The target is the bacterial small ribosomal subunit protein bS6.

Target sequence: MSTRRLYETTYIINAALEDAEIEESIARISEYIVQHGGTIQELNRWGRRRMAYPIKKKYNGYYVHCIFEAPPSSIPVIDRYLILDDSVLRHLTLQLSERLIEYRTQRMAAPTEQPAEVSAEKAPAEQATQE

Starting binder sequence: PPPLYRLLSENPGEPYKVLMKYIKNYVTKENRSIVVFYADALFLQGKLTAEEHKEILDAIEKKLQ

Folding the sequences together gives this model.
């Protein structure tokens, strides 16, 4: 139970927030991870990206990627925090297993600064407004 | 259909295969945004190549035509 494993979480912050508010959200989430047994190894601000499909009628999100080491018992607590954080539109947390690490190493080294085609393959015909 | 995050967790190291199978069997207009987010996240995490990411997005569009 005290075994530590490598995890990653990718989360989207509401891009309508000011930059200072986005930084506050990142800091708050990072601090929560550390307070609950996590040791952050990477924190990548992938930035504002147009989402291929809207989430809650928003077409832009601020993507953050965090790799951290933690006991597995910390993961449900960290995940619940991300679910409850109003600034977070979506998140995906996965354990980095040896097979996932192998695939990551084989396939890509630096995913940041992707061509706009990934997130901006096209805007929907009508832009949604915020609610 | 089973939650996609569960399928990814139960099949570590096979994200491309899991996503393509999910698209074939379970993608709908209602869950499209979640599947697209997972594909984007996995790509940005370095777990999908650019070619694989494009194939996944194209498959979603083709399935939902």
């Amino acid at each position: 139970m005290s075994t530590r494993r490598l995890y990653e979480t990718t989360y989207i912050i509401n891009a309508a927030l000011e930059d200072a508010e986005i930084e506050e959200s990142i800091a708050r989430i990072s601090e929560y991870i550390v307070q609950h047994g996590g040791t952050i190894q990477e924190l990548n601000r992938w930035g504002r990206r147009r989402m291929a499909y809207p989430i809650k009628k928003k077409y832009n999100g601020y993507y953050v990627h965090c790799i951290f080491e933690a006991p597995p018992s910390s993961i449900p607590v960290i995940d619940r925090y991300l679910i409850l954080d109003d600034s977070v539109l979506r998140h995906l947390t996965l354990q980095l297993s040896e097979r996932l690490i192998e695939y990551r190493t084989q396939r890509m080294a630096a995913p940041t600064e992707q061509p706009a085609e990934v997130s901006a393959e096209k805007a929907p015909a009508e832009q949604a407004t915020q609610e | 259909p089973p939650p996609l995050y569960r399928l990814l967790s139960e099949n570590p190291g096979e994200p491309y295969k899991v996503l393509m199978k999910y698209i074939k069997n379970y993608v709908t207009k209602e869950n499209r945004s979640i599947v697209v987010f997972y594909a984007d996240a996995l790509f940005l995490q370095g777990k999908l190549t650019a070619e694989e990411h494009k194939e996944i997005l194209d498959a979603i569009e083709k399935k939902l035509q």

All structures and binding effects here are computed rather than measured, so they may be mistaken.

The first trial mutates the binder's Gly13 to Phe, and the predicted effect is much stronger binding. Glycine in this loop only grazes the target, whereas the new ring rests against the target's Arg99, Leu100 and Tyr103, probably covering nonpolar surface that was left exposed. The binder also repositions, bringing its Ser33 against target Tyr53. This design becomes the baseline, the best so far, on which mutations are made and judged.

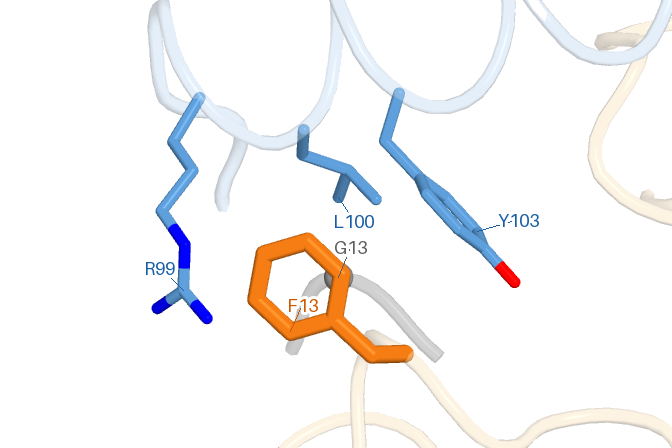
Gly13 to Phe, with the old residue gray, the new one orange, and target Arg99, Leu100 and Tyr103 blue. In every panel, a dashed line is a polar contact in that particular model; only those that persist from model to model count as bonds in the text.

Modeling suggests that, upon mutation of Phe43 to Leu, the binder retains its affinity. Neither side chain at this helix 3 position keeps in touch with the target, which may be why the swap matters little. Phe43 stays.

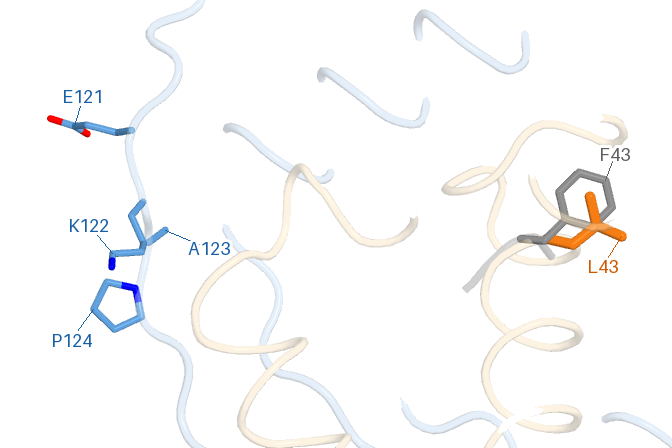
Phe43 to Leu, with target Glu121, Lys122, Ala123 and Pro124.

With Gln45 to His and Gly46 to Tyr installed, the design is expected to be a far inferior binder. Gln45, ending helix 3, had contacted target Glu8 and formed a hydrogen bond to Thr10 and a backbone hydrogen bond with Arg104. Gly46 had only brushed the target. The mutant cannot be placed reliably, so its contacts offer no explanation, and both mutations are dropped.

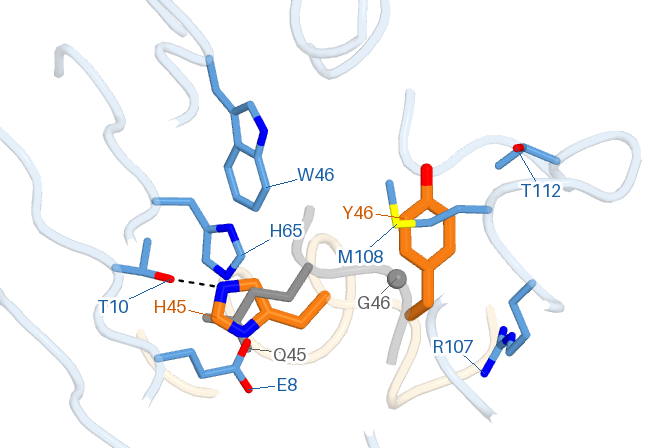
Gln45 to His and Gly46 to Tyr, with target Glu8, Thr10, Trp46 and Met108.

Mutating Arg32 to Val and Val36 to Ile leaves predicted binding about as it is. These helix 3 residues trade the target's Ala52 and Tyr53 for its Pro54 and Ile55 as the binder shifts. One set of nonpolar contacts seems to substitute for another, and the baseline stands.

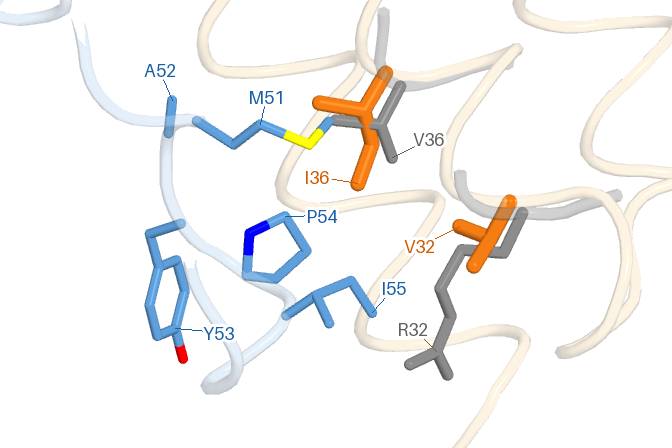
Arg32 to Val and Val36 to Ile, with target Met51 through Ile55.

Modeling indicates that, with Leu8 to Phe and Leu42 to Thr, the binder loses affinity. Both leucines had skimmed target Leu94. Phe8, in helix 1, now leans on it, and binder Tyr5 engages target Leu92 and Thr93, but Thr42 makes no lasting contact. The added contacts do not explain the loss, and the pair is discarded.

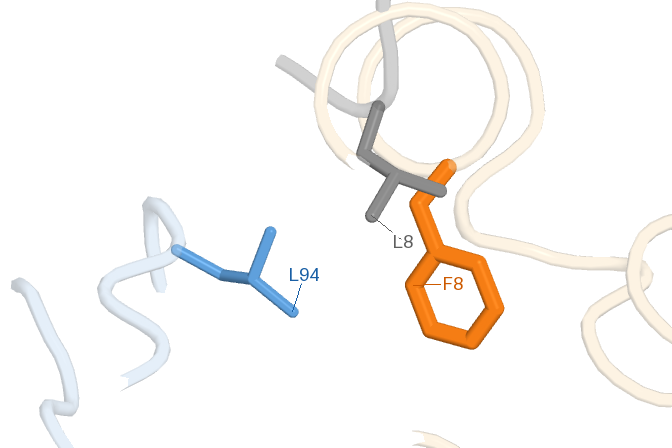
Leu8 to Phe, with target Leu94.

Carrying Gln45 to Asn and Glu52 to Ser, the design is predicted to be an inferior binder. The shorter Asn45 still hydrogen-bonds to target Thr10 and adds His65 and Trp46, but gives up Glu8 and Arg104. In helix 4, Ser52 loses the glutamate's salt bridge to target Arg107. Neither is kept.

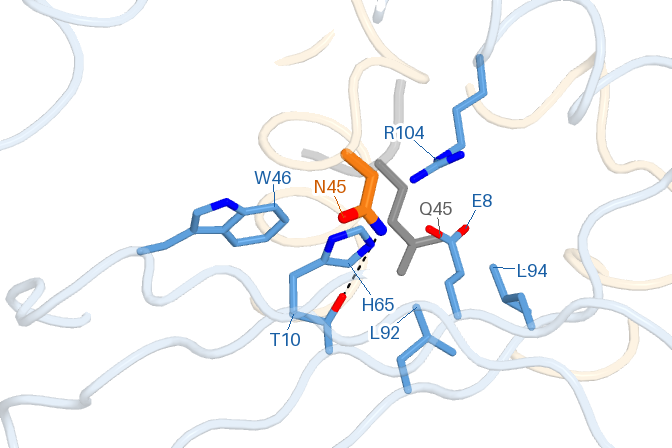
Gln45 to Asn, with target Glu8, Thr10, Trp46, His65 and Arg104.

Gln45 to Ile has little effect on computed binding. The glutamine's hydrogen bonds disappear, and the repositioned binder loses other contacts, including its salt bridge to target Arg107. However, Ile45 meets target Trp46 and binder Leu42 meets target Leu92, so nonpolar packing may compensate. The baseline keeps Gln45.

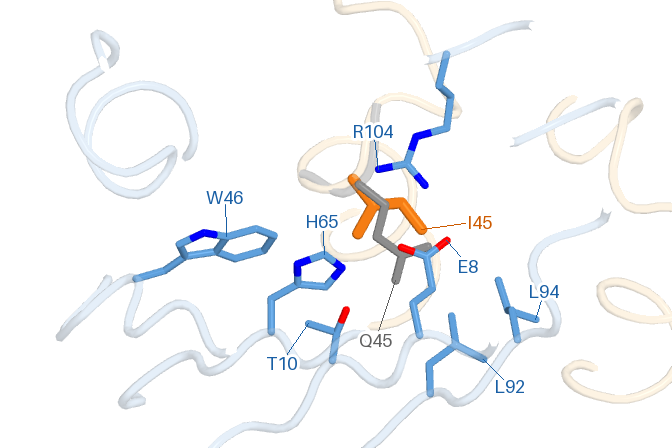
Gln45 to Ile, with target Thr10, Trp46, Leu92 and Arg104.

Modeling suggests that the binder holds its affinity with Glu52 to Ser alone. The salt bridge to target Arg107 is lost and appears dispensable. The earlier loss with this mutation therefore probably comes from Asn45, alone or in combination with it. The baseline is unchanged.

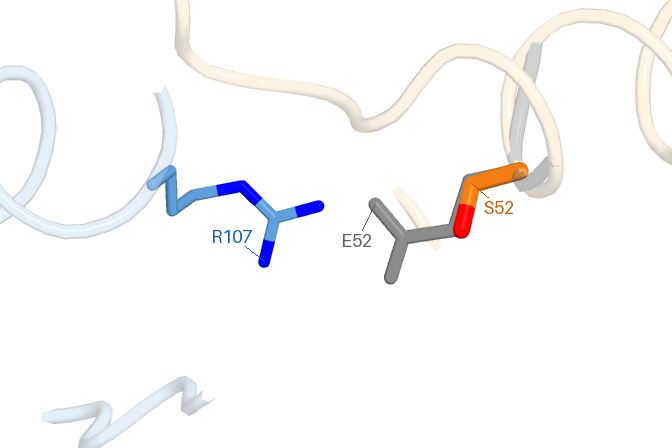
Glu52 to Ser, with target Arg107 and the old binder overlaid on the new pose.

With Phe13 to Lys and Gln45 to Lys in place, the design is expected to be a much poorer binder. It gives up both the ring that lay against target Arg99, Leu100 and Tyr103 and the amide that bonded to target Thr10. No dependable arrangement emerges to show what either lysine does, and both are dropped.

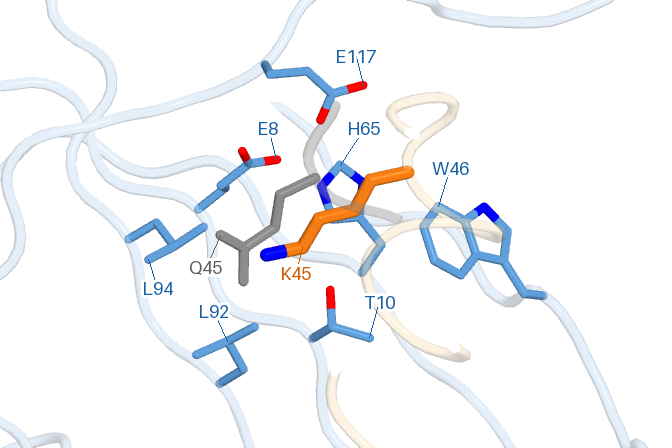
Gln45 to Lys, with target Glu8, Thr10, Trp46 and His65.

What Arg32 to Lys and Glu52 to Leu do to predicted binding is weaken it greatly. Lys32 still lies against target Tyr53, while Leu52 loses the bridge to target Arg107. Binder Ser33 and Val36 lose contact with target Tyr53 and Ala52, respectively, although binder Glu61 gains a hydrogen bond to that tyrosine. Since serine is tolerated at position 52, the missing bridge alone is an unlikely cause. The pair is set aside.

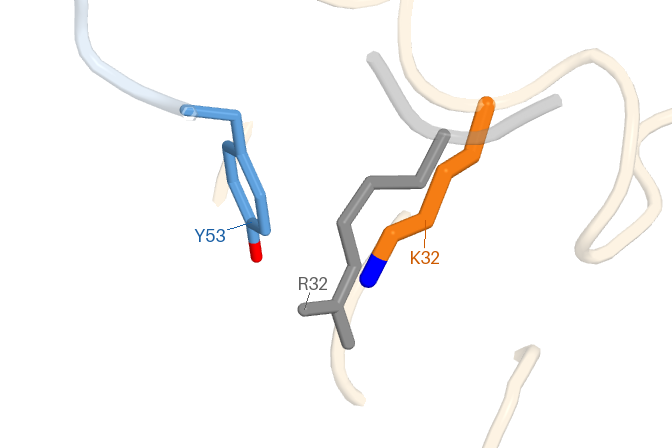
Arg32 to Lys, with target Tyr53.

Modeling suggests that, upon mutation of Leu44 to Phe and Gln45 to Lys, the binder loses much of its affinity. Leu44 had nestled against target Trp46 and Tyr63, and the mutant has no trustworthy placement. A bulky ring or a partly buried charge might fit poorly here, but the two cannot be separated. Neither is retained.

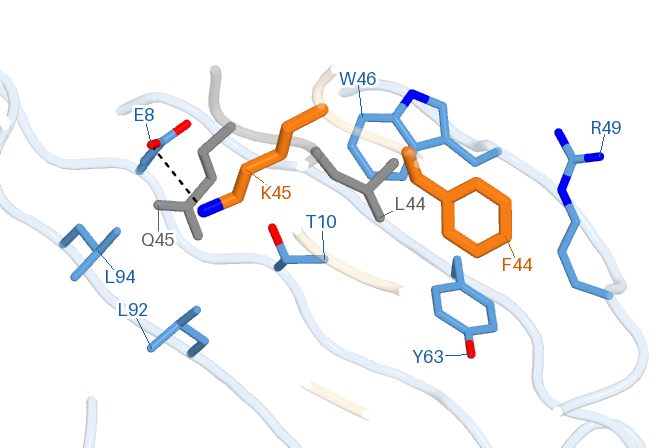
Leu44 to Phe and Gln45 to Lys, with target Glu8, Thr10, Trp46 and Tyr63.

With Arg32 to Gln and Thr49 to Glu installed, the design is predicted to be a weaker binder. Gln32 stays against target Tyr53 and adds a hydrogen bond, while loop residue 49 goes from grazing target Arg107 to forming a salt bridge with it. Binder Phe37, though, loses target Tyr63. New polar bonds may not repay lost packing, since polar groups must shed water to form them. The baseline holds.

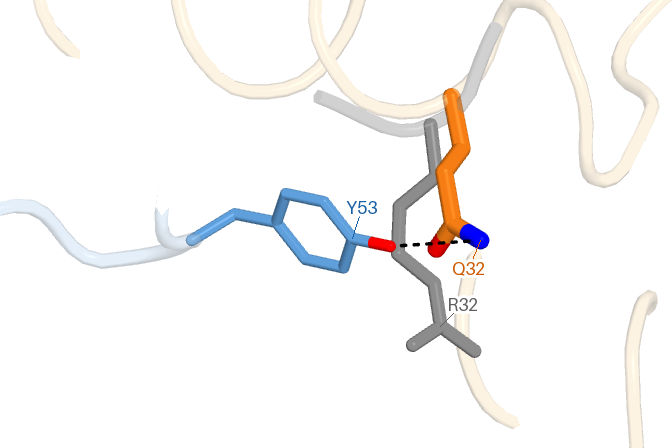
Arg32 to Gln, with target Tyr53.

The computed effect of Leu42 to Phe is to weaken binding. The larger helix 3 side chain meets target Leu94 more fully, but the binder shifts. Its Asp40 gains target Tyr63, while its Ser33, Val36 and Gln45 lose contacts with target Tyr53, Ala52 and Arg104, respectively. Accommodating the ring plausibly unseats the helix, and Leu42 stays.

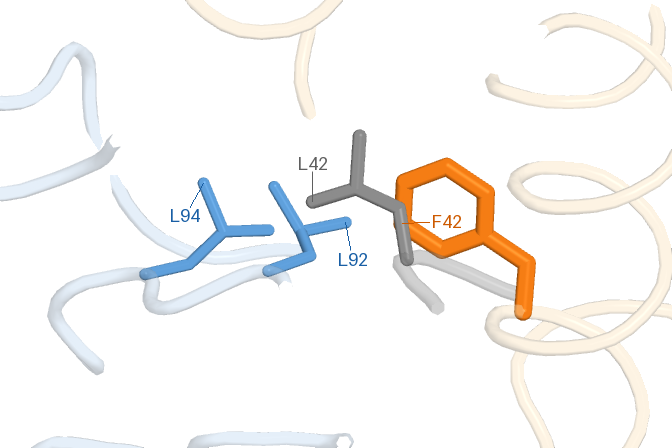
Leu42 to Phe, with target Leu92 and Leu94.

Modeling points to a large loss of affinity with Phe13 to Glu and Asp40 to Leu. Glu13 touches target Ser97 and forms a salt bridge with Arg99, but abandons Leu100 and Tyr103, which likely suit a ring better than a charge. In helix 3, Leu40 settles on target Tyr63 as binder Leu44 leaves it. Either mutation could be responsible, and both are discarded.

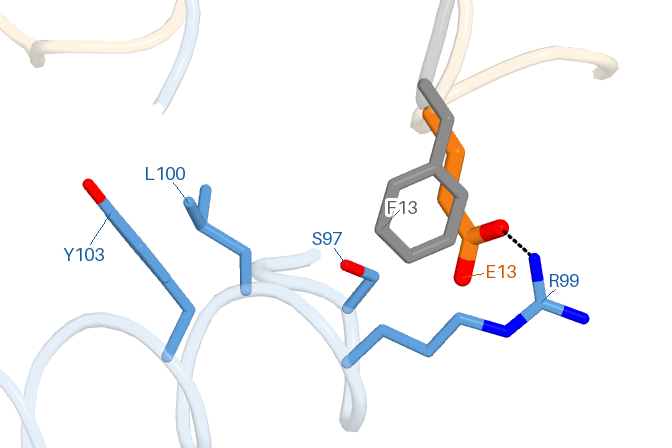
Phe13 to Glu, with target Ser97, Arg99, Leu100 and Tyr103.

With Tyr5 to Lys and Ile34 to Leu installed, the design is expected to be a superior binder. Tyr5 had only skirted target Leu92 and Leu94, whereas Lys5 lies along Leu92 and forms a salt bridge with target Asp79. Leu34, in helix 3, touches target Arg90 less than isoleucine did. Lysine's greasy stem and charged tip offer a plausible explanation, though it is not tested alone. Both mutations enter the baseline.

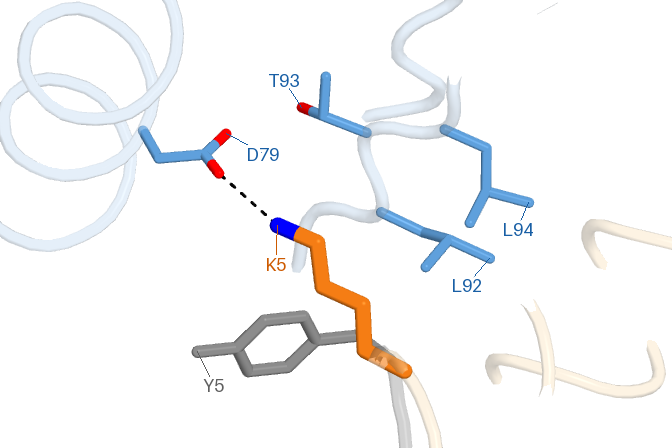
Tyr5 to Lys, with target Asp79, Leu92, Thr93 and Leu94.

What Val36 to Ala and Leu44 to Met do to predicted binding is strengthen it. Ala36 keeps target Tyr53 but releases Ala52, and Met44 keeps target Trp46 and Tyr63 but releases Arg49. Although binder Ser33 and Leu57 also lose contacts, its Leu34 now meets target Arg90, its Phe37 reaches target Thr10, and its Asp40 hydrogen-bonds to target Tyr63. A smaller side chain and a more flexible one may together let helix 3 seat better. Both are carried forward.

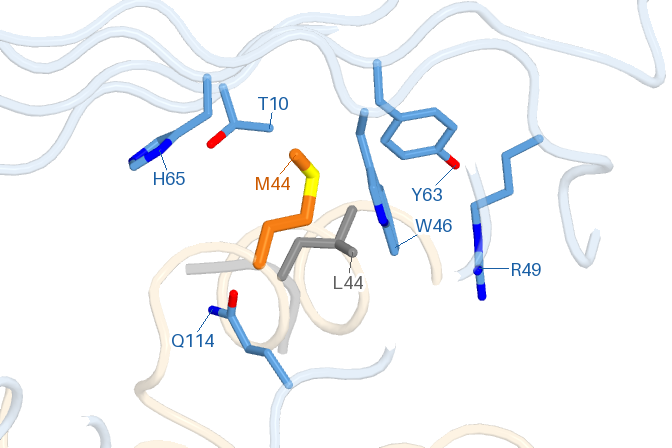
Leu44 to Met, with target Thr10, Trp46, Arg49 and Tyr63.

Modeling suggests that, upon mutation of Leu34 to Lys, the binder retains its affinity. Both side chains rest against target Arg90, presumably through their hydrocarbon portions, so the added charge seems to be tolerated. Leu34 stays.

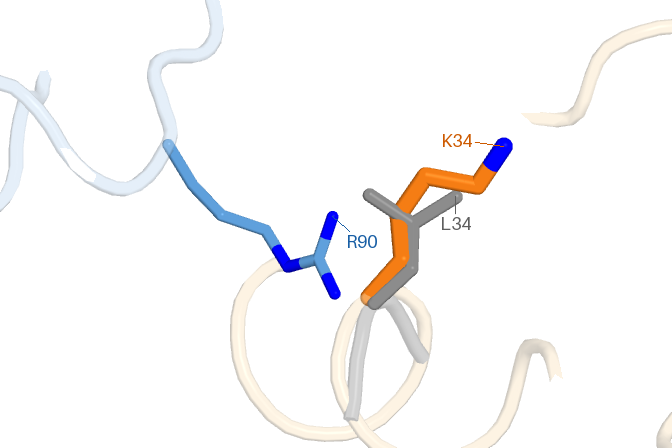
Leu34 to Lys, with target Arg90.

The best design overall combines Tyr5 to Lys, Gly13 to Phe, Ile34 to Leu, Val36 to Ala and Leu44 to Met. It is predicted to bind far better than the starting design, with a confidently modeled interface.

Final binder sequence: PPPLKRLLSENPFEPYKVLMKYIKNYVTKENRSLVAFYADALFMQGKLTAEEHKEILDAIEKKLQ

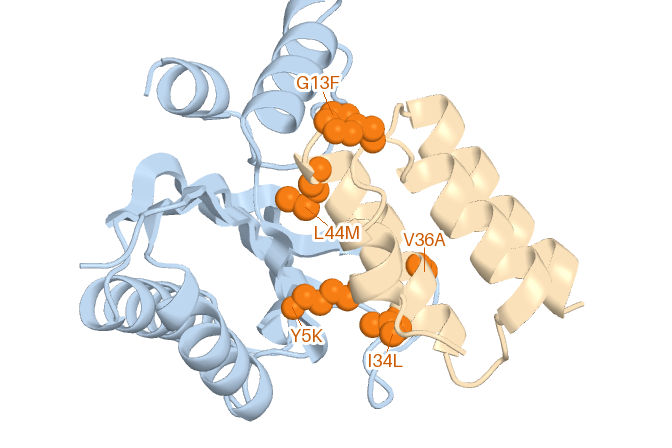
The final complex, with the target pale blue, the binder pale orange and the mutated side chains as orange spheres.

The predictions favor an interface built on the binder's helix 3. Its Phe37, never varied here, spans target Thr10, Ile12, Tyr63 and Arg90 through Leu92, supported by binder Ser33, Tyr38, Asp40 and Ala41. The clearest single gain is an aromatic ring at binder position 13, against target Arg99, Leu100 and Tyr103. On the evidence of paired mutations, the predictions also favor lysine at binder position 5, facing target Asp79, and a small residue at 36 together with a flexible nonpolar one at 44. Binder position 45 accepts glutamine or isoleucine, while 34, 43 and 52 each tolerate a swap.

The predictions disfavor a bulky ring at binder position 42, as well as the tested pairs that put a charge at 13 or histidine, lysine or asparagine at 45. The binder pairs Lys32 with Leu52, Gln32 with Glu49, and Phe8 with Thr42 also fare poorly. An added salt bridge or hydrogen bond is no guarantee of better predicted binding, so each should be weighed against the packing lost elsewhere.